Biochemist: A binder for this site on the bacterial DUF6429 domain-containing protein has to cover greasy side chains while satisfying polar loops that would otherwise bond to water.

The target is: MEIDEDKIDDAVLALLWLTLHNERCAWKGFDWATTDRLHKKGMIGDPVNKSKSLILTDEGLERSQALFRELFTRPPQ

The starting minibinder is: SEPPDPTDEEYEIFGERIYRVLAGMLNSGDPDSILLGRILAIAAIRQAEGDDNKIVKKMKKKLKKLLKEFDKLVAEIEAAAN

Predicted complex (target, then binder):
């Protein structure tokens, strides 16, 4: 079985939305390989900093919420 | 400058949200969801080890308990696939 890194990246981006604070900051709570890929994809700013937080880009903010709804929520009745 | 660190209250909320999602994946009955949930739990634990905050350490302990449960189910899934 081969790991689908794009699915992992989407899941992590969705989980970053759960940690949203100060408008567009999220907790650096997941592995560096995934965080690096999300940065290269334009979803987050440079994650290499001294903070416990990262910054979501405009696209990252929109996608994180959309992915969370898609992957981890049930349709509304 | 640097983005602001989460407050203790924010860490409490984040930990509870992440735990609920991962626990839901553990209890989903879906092998793909269980396999992915284990990967996400490992990632969150590794990052939490770099944080000295007491609330983050408490979250790490809860996540390690979930990971033990994930490990059991993944072993069953892999055994059933043979």
């Amino acid at each position: 079985m081969e790991i689908d890194e794009d699915k992992i990246d989407d899941a992590v981006l969705a989980l970053l939305w759960l940690t949203l604070h100060n408008e567009r900051c999220a907790w650096k709570g997941f592995d560096w390989a995934t965080t690096d890929r999300l940065h290269k994809k334009g979803m987050i700013g440079d994650p290499v900093n001294k903070s416990k937080s990262l910054i979501l880009t405009d696209e990252g903010l929109e996608r994180s919420q959309a992915l969370f709804r898609e992957l981890f929520t049930r349709p509304p009745q | 400058s640097e983005p602001p660190d989460p407050t203790d209250e924010e860490y409490e909320i984040f930990g509870e949200r992440i735990y609920r999602v991962l626990a839901g994946m553990l209890n989903s009955g879906d092998p793909d969801s269980i396999l992915l949930g284990r990967i996400l739990a490992i990632a969150a634990i590794r990052q939490a080890e770099g944080d000295d905050n007491k609330i983050v350490k408490k979250m790490k302990k809860k996540l390690k308990k979930l990971l033990k449960e994930f490990d059991k189910l993944v072993a069953e899934i892999e055994a059933a696939a043979n």

Structural biologist: Every structure and outcome here is computed rather than measured. Each candidate is built on the running best, initially that starting design.

Biochemist: Is the R17H, L36I variant predicted to bind more tightly than the starting design?

Structural biologist: Binder R17, in helix 1, touches target L18 and hydrogen-bonds to its backbone; L36, in helix 2, meets target A11. Predicted binding is much weaker. H17 keeps the contact without the bond, and I36 shifts to target I8. Histidine may lack arginine's reach, but either substitution could be responsible.

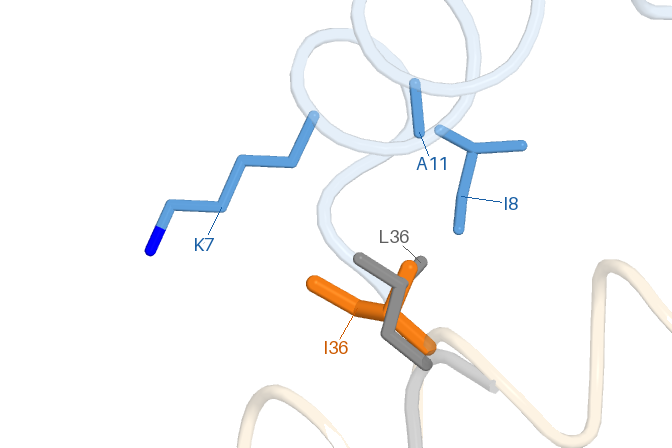
L36I beside target K7, I8 and A11, with the old side chain gray, the new one orange and target residues blue. These views use one predicted model apiece and draw its polar contacts as dashes; the discussion ignores those that don't recur across predictions.

Biochemist: Before I order Y11T with L36T, does the pair hurt binding?

Structural biologist: Binder Y11 rests against target W27, and L36 against target A11. Yes, predicted binding suffers. T11 only grazes the tryptophan, while T36 moves to target I8. Small, polar threonines probably bury less hydrophobic surface.

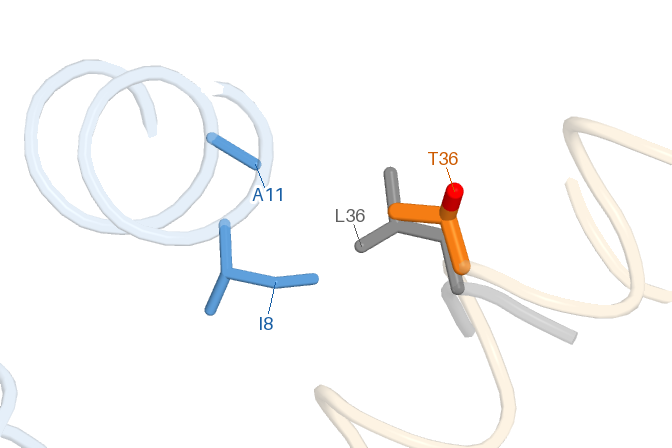
L36T beside target I8 and A11.

Biochemist: Does F14H leave affinity intact?

Structural biologist: Binder F14, in helix 1, lies against target T19, H21 and W27. No, predicted affinity drops. Histidine keeps those neighbors and adds hydrogen bonds to target W27 and the T19 backbone. These may not repay the cost of stripping water from a polar ring.

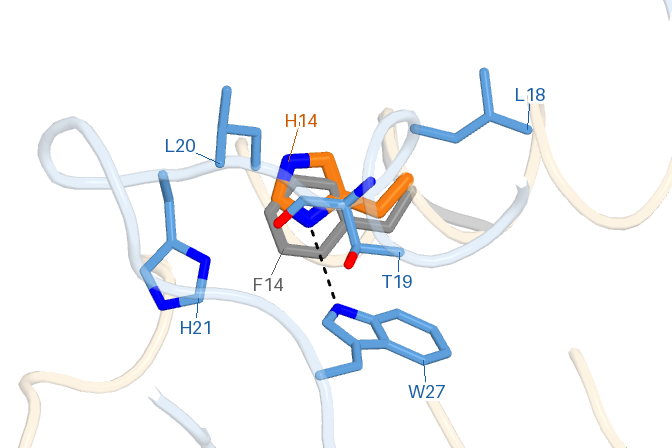
F14H among target T19, H21 and W27.

Biochemist: Would D5N with E10R bind any differently from the running best?

Structural biologist: D5, in the binder's opening loop, hydrogen-bonds to target S51 and the K52 backbone; binder E10 touches target H21. Yes, predicted binding is far weaker. No reliable pose emerges, so contacts cannot explain it, though removing negative charge near the target's lysines may contribute.

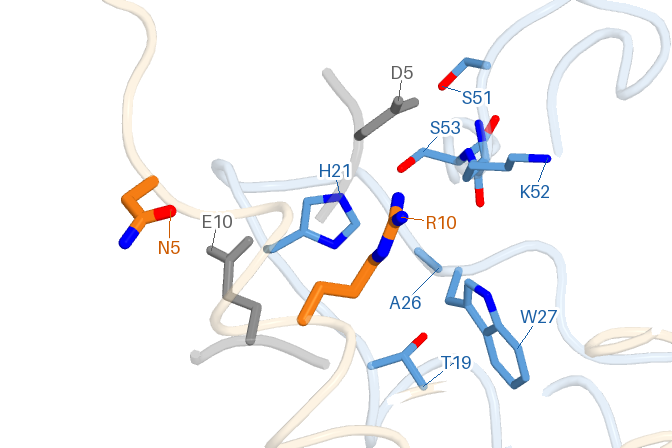
D5N and E10R laid onto the earlier design's pose, near target H21, S51 and K52.

Biochemist: Does Y11W tighten binding?

Structural biologist: The binder's tyrosine reaches from helix 1 to target W27. No, modelled binding is much looser. W11 touches target W27 and K52, but binder F14 loses its contact with that tryptophan. The larger ring seems to disturb its neighbor's fit.

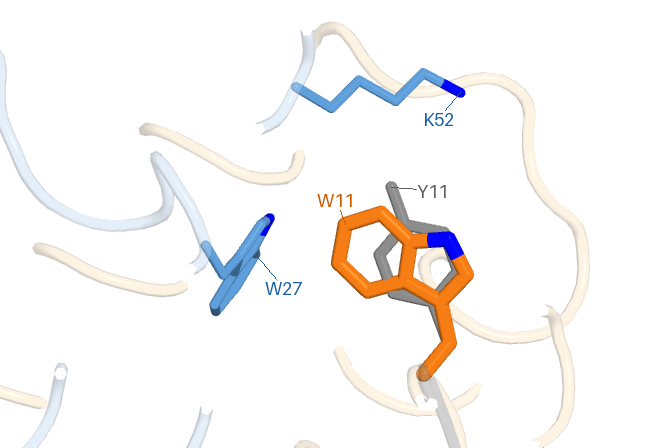
Y11W beside target W27 and K52.

Biochemist: Would I sacrifice binding by ordering L40F?

Structural biologist: Binder L40, in helix 2, sits against target A11 and L15. Yes, predicted binding suffers badly. Phenylalanine additionally reaches target L18 and F72, but binder I18 loses target W27 and binder V21 loses target L15. Its bulk probably displaces helix 1.

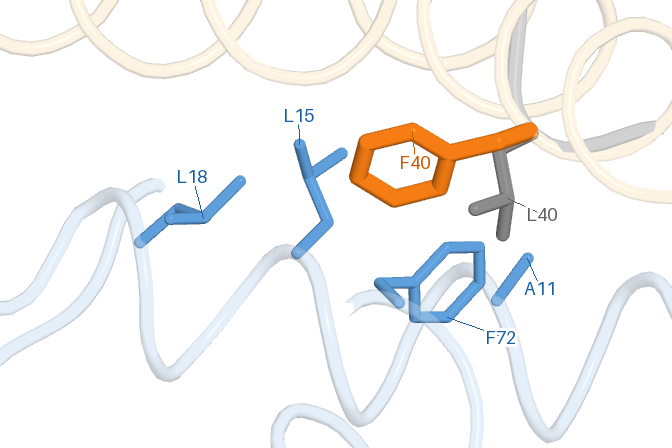
L40F near target A11, L15, L18 and F72, with the old binder laid onto the new pose.

Biochemist: Does affinity survive F14S?

Structural biologist: The binder's phenyl ring spans target T19, H21 and W27. No, computed affinity falls sharply. Serine loses the histidine contact, and is probably too small and polar to fill this space.

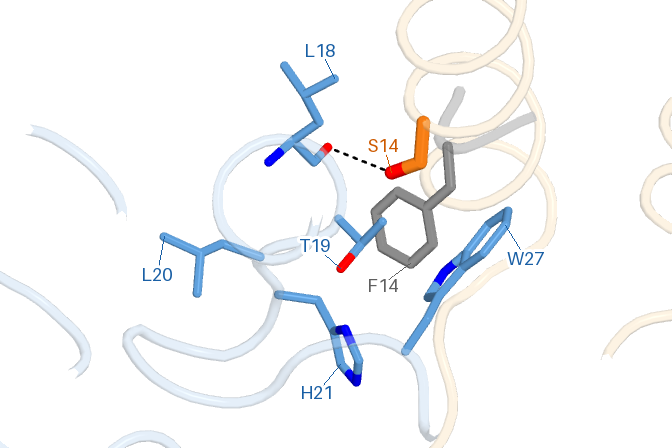
F14S near target T19, H21 and W27.

Biochemist: Would F14E with R17T change binding?

Structural biologist: They replace that same ring and the arginine bonded to target L18's backbone. Yes, predicted binding is far weaker. The complex is too uncertain to read contacts from, but burying a carboxylate in place of a phenyl ring is plausibly costly.

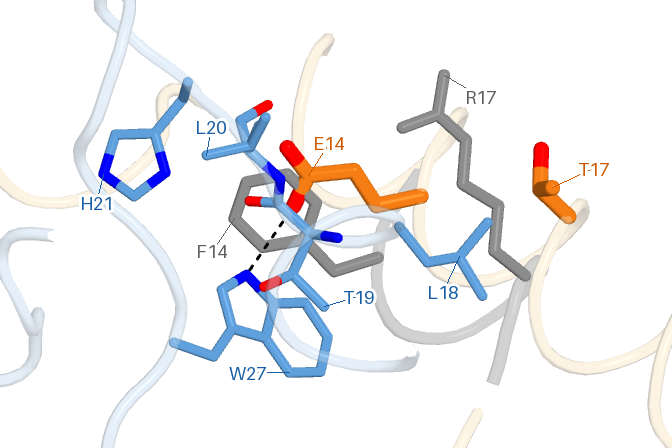
F14E and R17T with target L18, T19, H21 and W27.

Biochemist: Does the P6N variant hold on more tightly?

Structural biologist: Binder P6, in the opening loop, touches target H21 and K52. No, it is predicted to hold less tightly. N6 hydrogen-bonds to both, yet binder E2, P3 and P4 each lose a hydrogen bond. Proline's rigidity may keep the whole loop aligned.

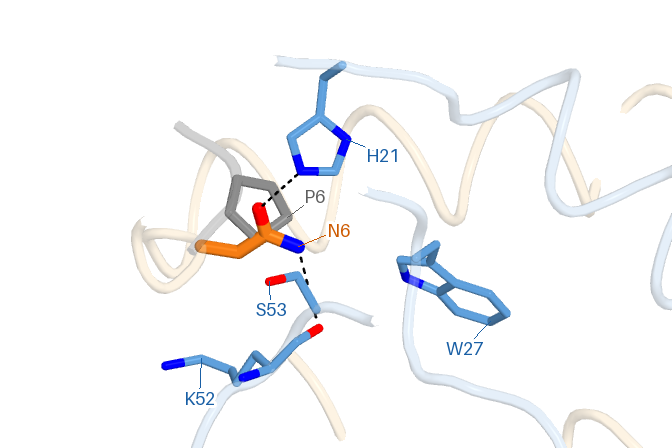
P6N among target H21, W27, K52 and S53.

Biochemist: Before L36F with A44E goes on the order sheet, does it harm binding?

Structural biologist: Binder L36 meets target A11, and A44, further along helix 2, meets target F30. Yes, predicted binding suffers greatly. F36 spreads across target K7, I8 and A11, while E44 trades target F30 for L15. A charge against leucine looks unfavorable, though the added ring may also matter.

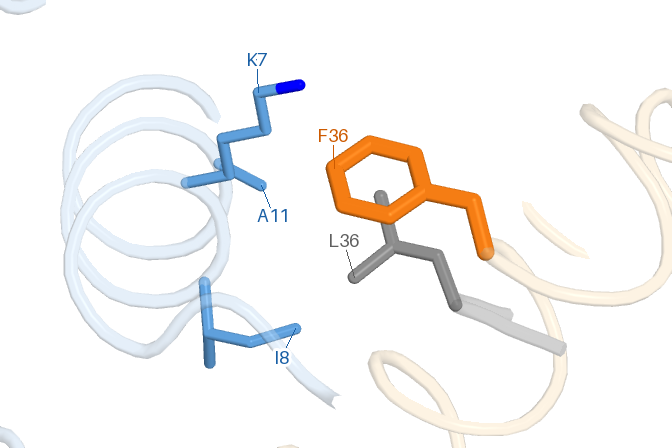
L36F beside target K7, I8 and A11.

Biochemist: Do D5T and P6Q together preserve affinity?

Structural biologist: Binder D5 bonds to target S51 and K52, and P6 touches target H21 and K52. No, expected affinity drops steeply. T5 merely brushes the serine, Q6 keeps only the lysine, and binder E2 and P3 lose hydrogen bonds. The loop probably loses both anchoring and stiffness.

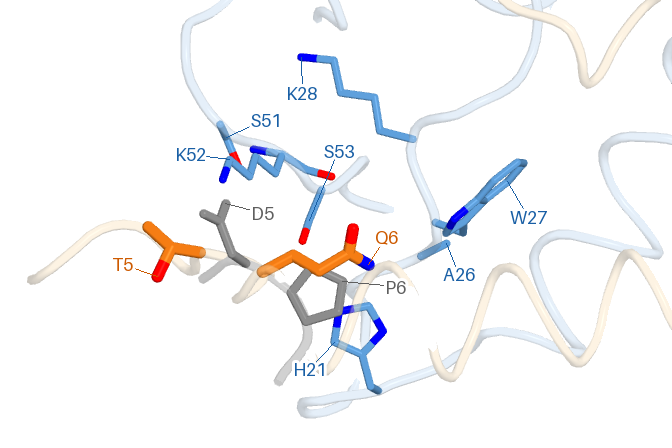
D5T and P6Q near target H21, S51 and K52.

Biochemist: Would I18F make any difference?

Structural biologist: Binder I18, in helix 1, contacts target W27. Yes, modelled binding is much weaker. Phenylalanine instead meets target L15 and F30, and binder A44 loses its contact with the latter. The ring may be too large for the space between helices.

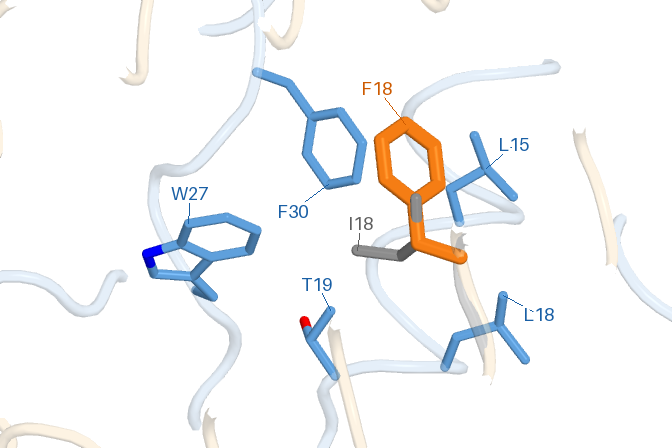
I18F among target L15, W27 and F30.

Biochemist: Does the L35I, A44H variant bind more tightly than the running best?

Structural biologist: Binder L35 touches target M1, and A44 touches target F30. Yes, it is predicted to bind more tightly, and becomes the running best. I35 keeps the same partner. H44 lies against target W27, G29 and F30 and hydrogen-bonds to the glycine's backbone. Binder V56 also gains target W27, and binder D51 forms a salt bridge with target K52. Histidine's combination of flat surface and polar nitrogens probably helps, although the substitutions arrive together.

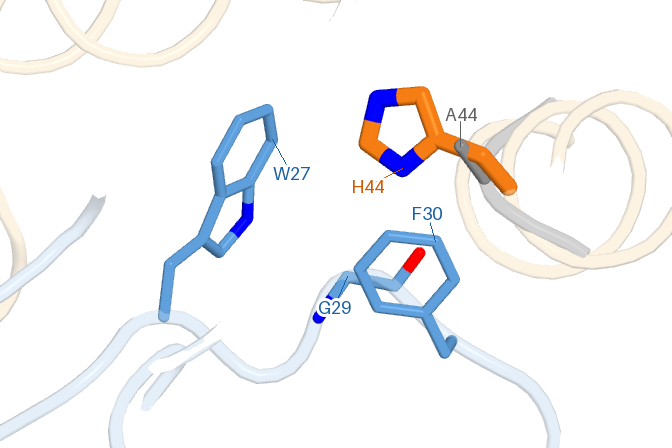
A44H beside target W27, G29 and F30.

Biochemist: If I add E2D and E10I to that order, does binding suffer?

Structural biologist: Binder E2 hydrogen-bonds to target K50's backbone, and E10 touches target H21. Yes, predicted binding suffers severely. Without a trustworthy pose, the contacts offer no explanation, and neither substitution can be singled out.

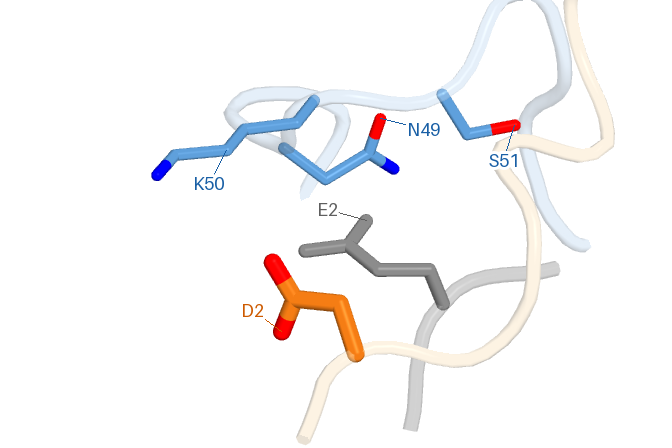
E2D laid onto the earlier design's pose, near target N49, K50 and S51.

Biochemist: Does Q47Y leave affinity intact?

Structural biologist: Binder Q47, in helix 2, rests on target G29 and F30. No, predicted affinity drops. Tyrosine keeps both and adds target K28, so the contacts do not explain the loss.

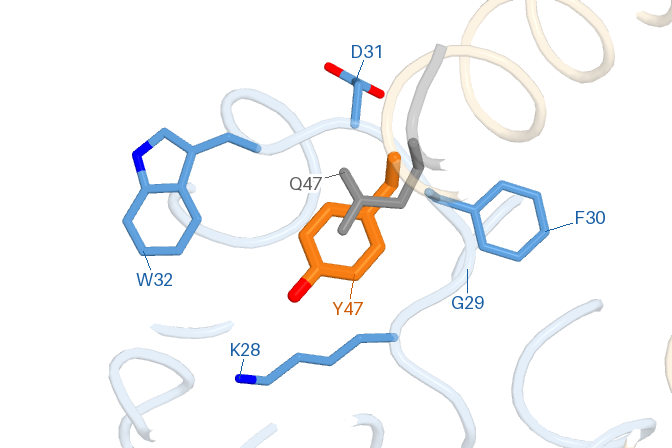
Q47Y beside target K28, G29 and F30.

Biochemist: Would E2P bind any differently?

Structural biologist: Binder E2 lies along target K50 and bonds to its backbone. Yes, it is expected to bind more weakly. Proline touches target N49 instead, without that bond, and binder P4 loses its bond to target H21. Releasing the loop's tip may loosen the rest.

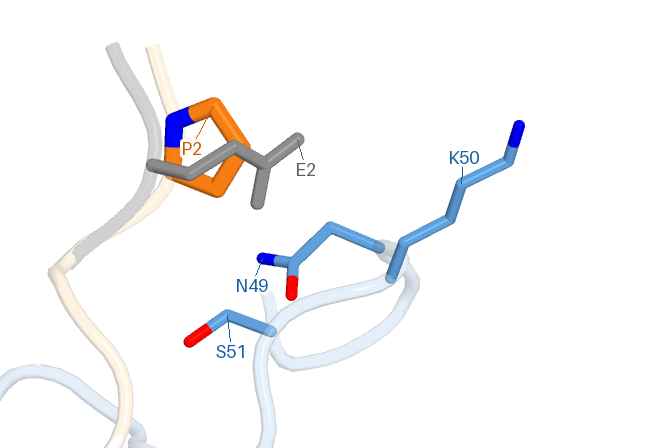
E2P near target N49, K50 and S51.

Biochemist: Does F14D with H44A give tighter binding?

Structural biologist: Binder F14 covers target T19, H21 and W27, while H44 covers target W27, G29 and F30. No, computed binding is far weaker. D14 loses target H21, and A44 keeps only target F30, giving up the backbone bond. Both losses plausibly count, and the aspartate fits the pattern of polar replacements faring poorly at position 14.

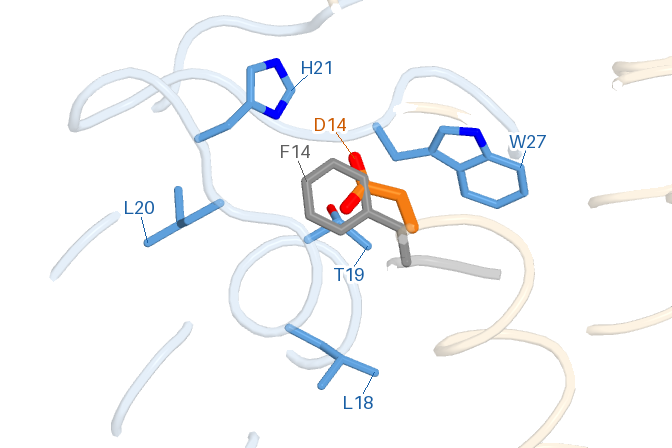
F14D among target T19, H21 and W27.

Biochemist: Before I order A43Q, does it hurt binding?

Structural biologist: Binder A43, in helix 2, touches target D31. No, it is predicted to help, and this candidate becomes the running best. Glutamine adds contact with target F30 and hydrogen-bonds to target T34 and the D31 backbone. Binder R46 also gains a salt bridge with that aspartate. The longer amide side chain apparently reaches polar partners that alanine cannot.

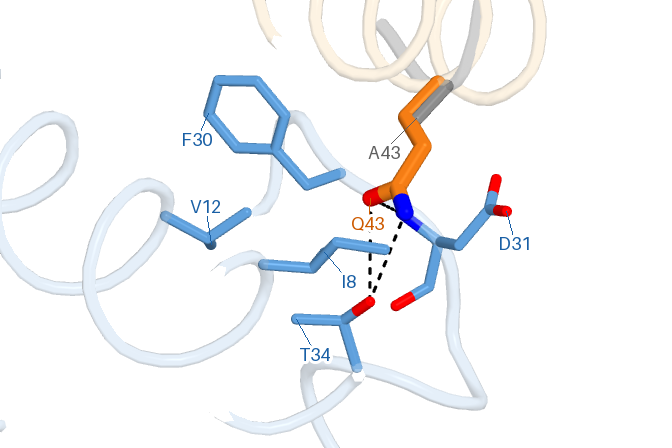
A43Q beside target F30, D31 and T34.

Biochemist: Does P4L preserve affinity?

Structural biologist: Binder P4 touches target N22, and its backbone bonds to target H21 and S53. Yes, predicted affinity is essentially intact. Leucine keeps all of these, probably because the bonds do not need a particular side chain. The substitution is not carried forward.

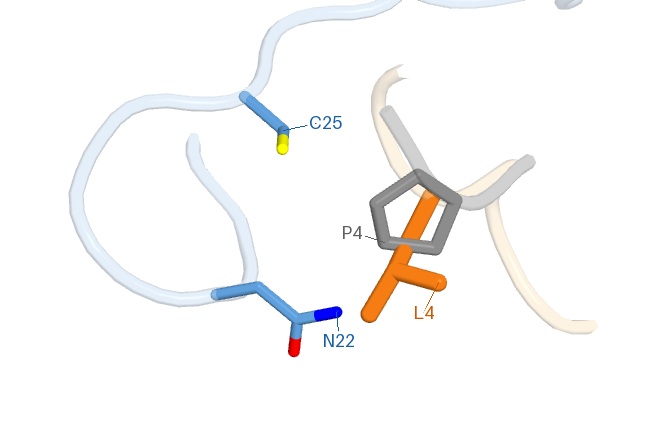
P4L beside target N22 and C25.

Biochemist: Which design comes out best overall?

Structural biologist: The one carrying L35I, A43Q and A44H, which is predicted to bind far better than the start.

Its sequence is: SEPPDPTDEEYEIFGERIYRVLAGMLNSGDPDSIILGRILAIQHIRQAEGDDNKIVKKMKKKLKKLLKEFDKLVAEIEAAAN

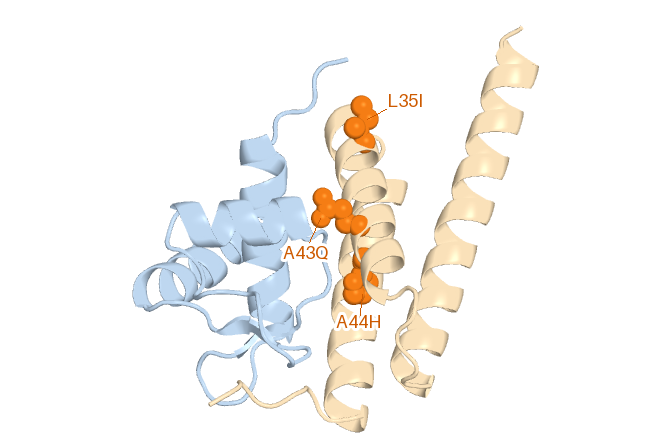
The final complex, with the target pale blue, the binder pale orange and the side chains from L35I, A43Q and A44H as orange spheres.

Biochemist: So what does this target want from a binder?

Structural biologist: The predictions favor a closely fitted hydrophobic center: binder Y11, F14 and I18 around target W27, with L36 and L40 against the target helix bearing A11. Beside it, they favor polar side chains long enough to reach the target's loop backbone, as Q43 and H44 do. They also favor retaining E2, D5 and the rigid P6 in the binder's opening loop, while position 4 tolerates leucine. Binder E10 and R17 seem worth keeping, though neither is changed alone.

They disfavor larger rings at binder positions 11, 18 and 40, tyrosine at 47, and polar or charged residues at 14. Extra contacts are no guarantee of better predicted binding, especially when neighboring residues lose theirs.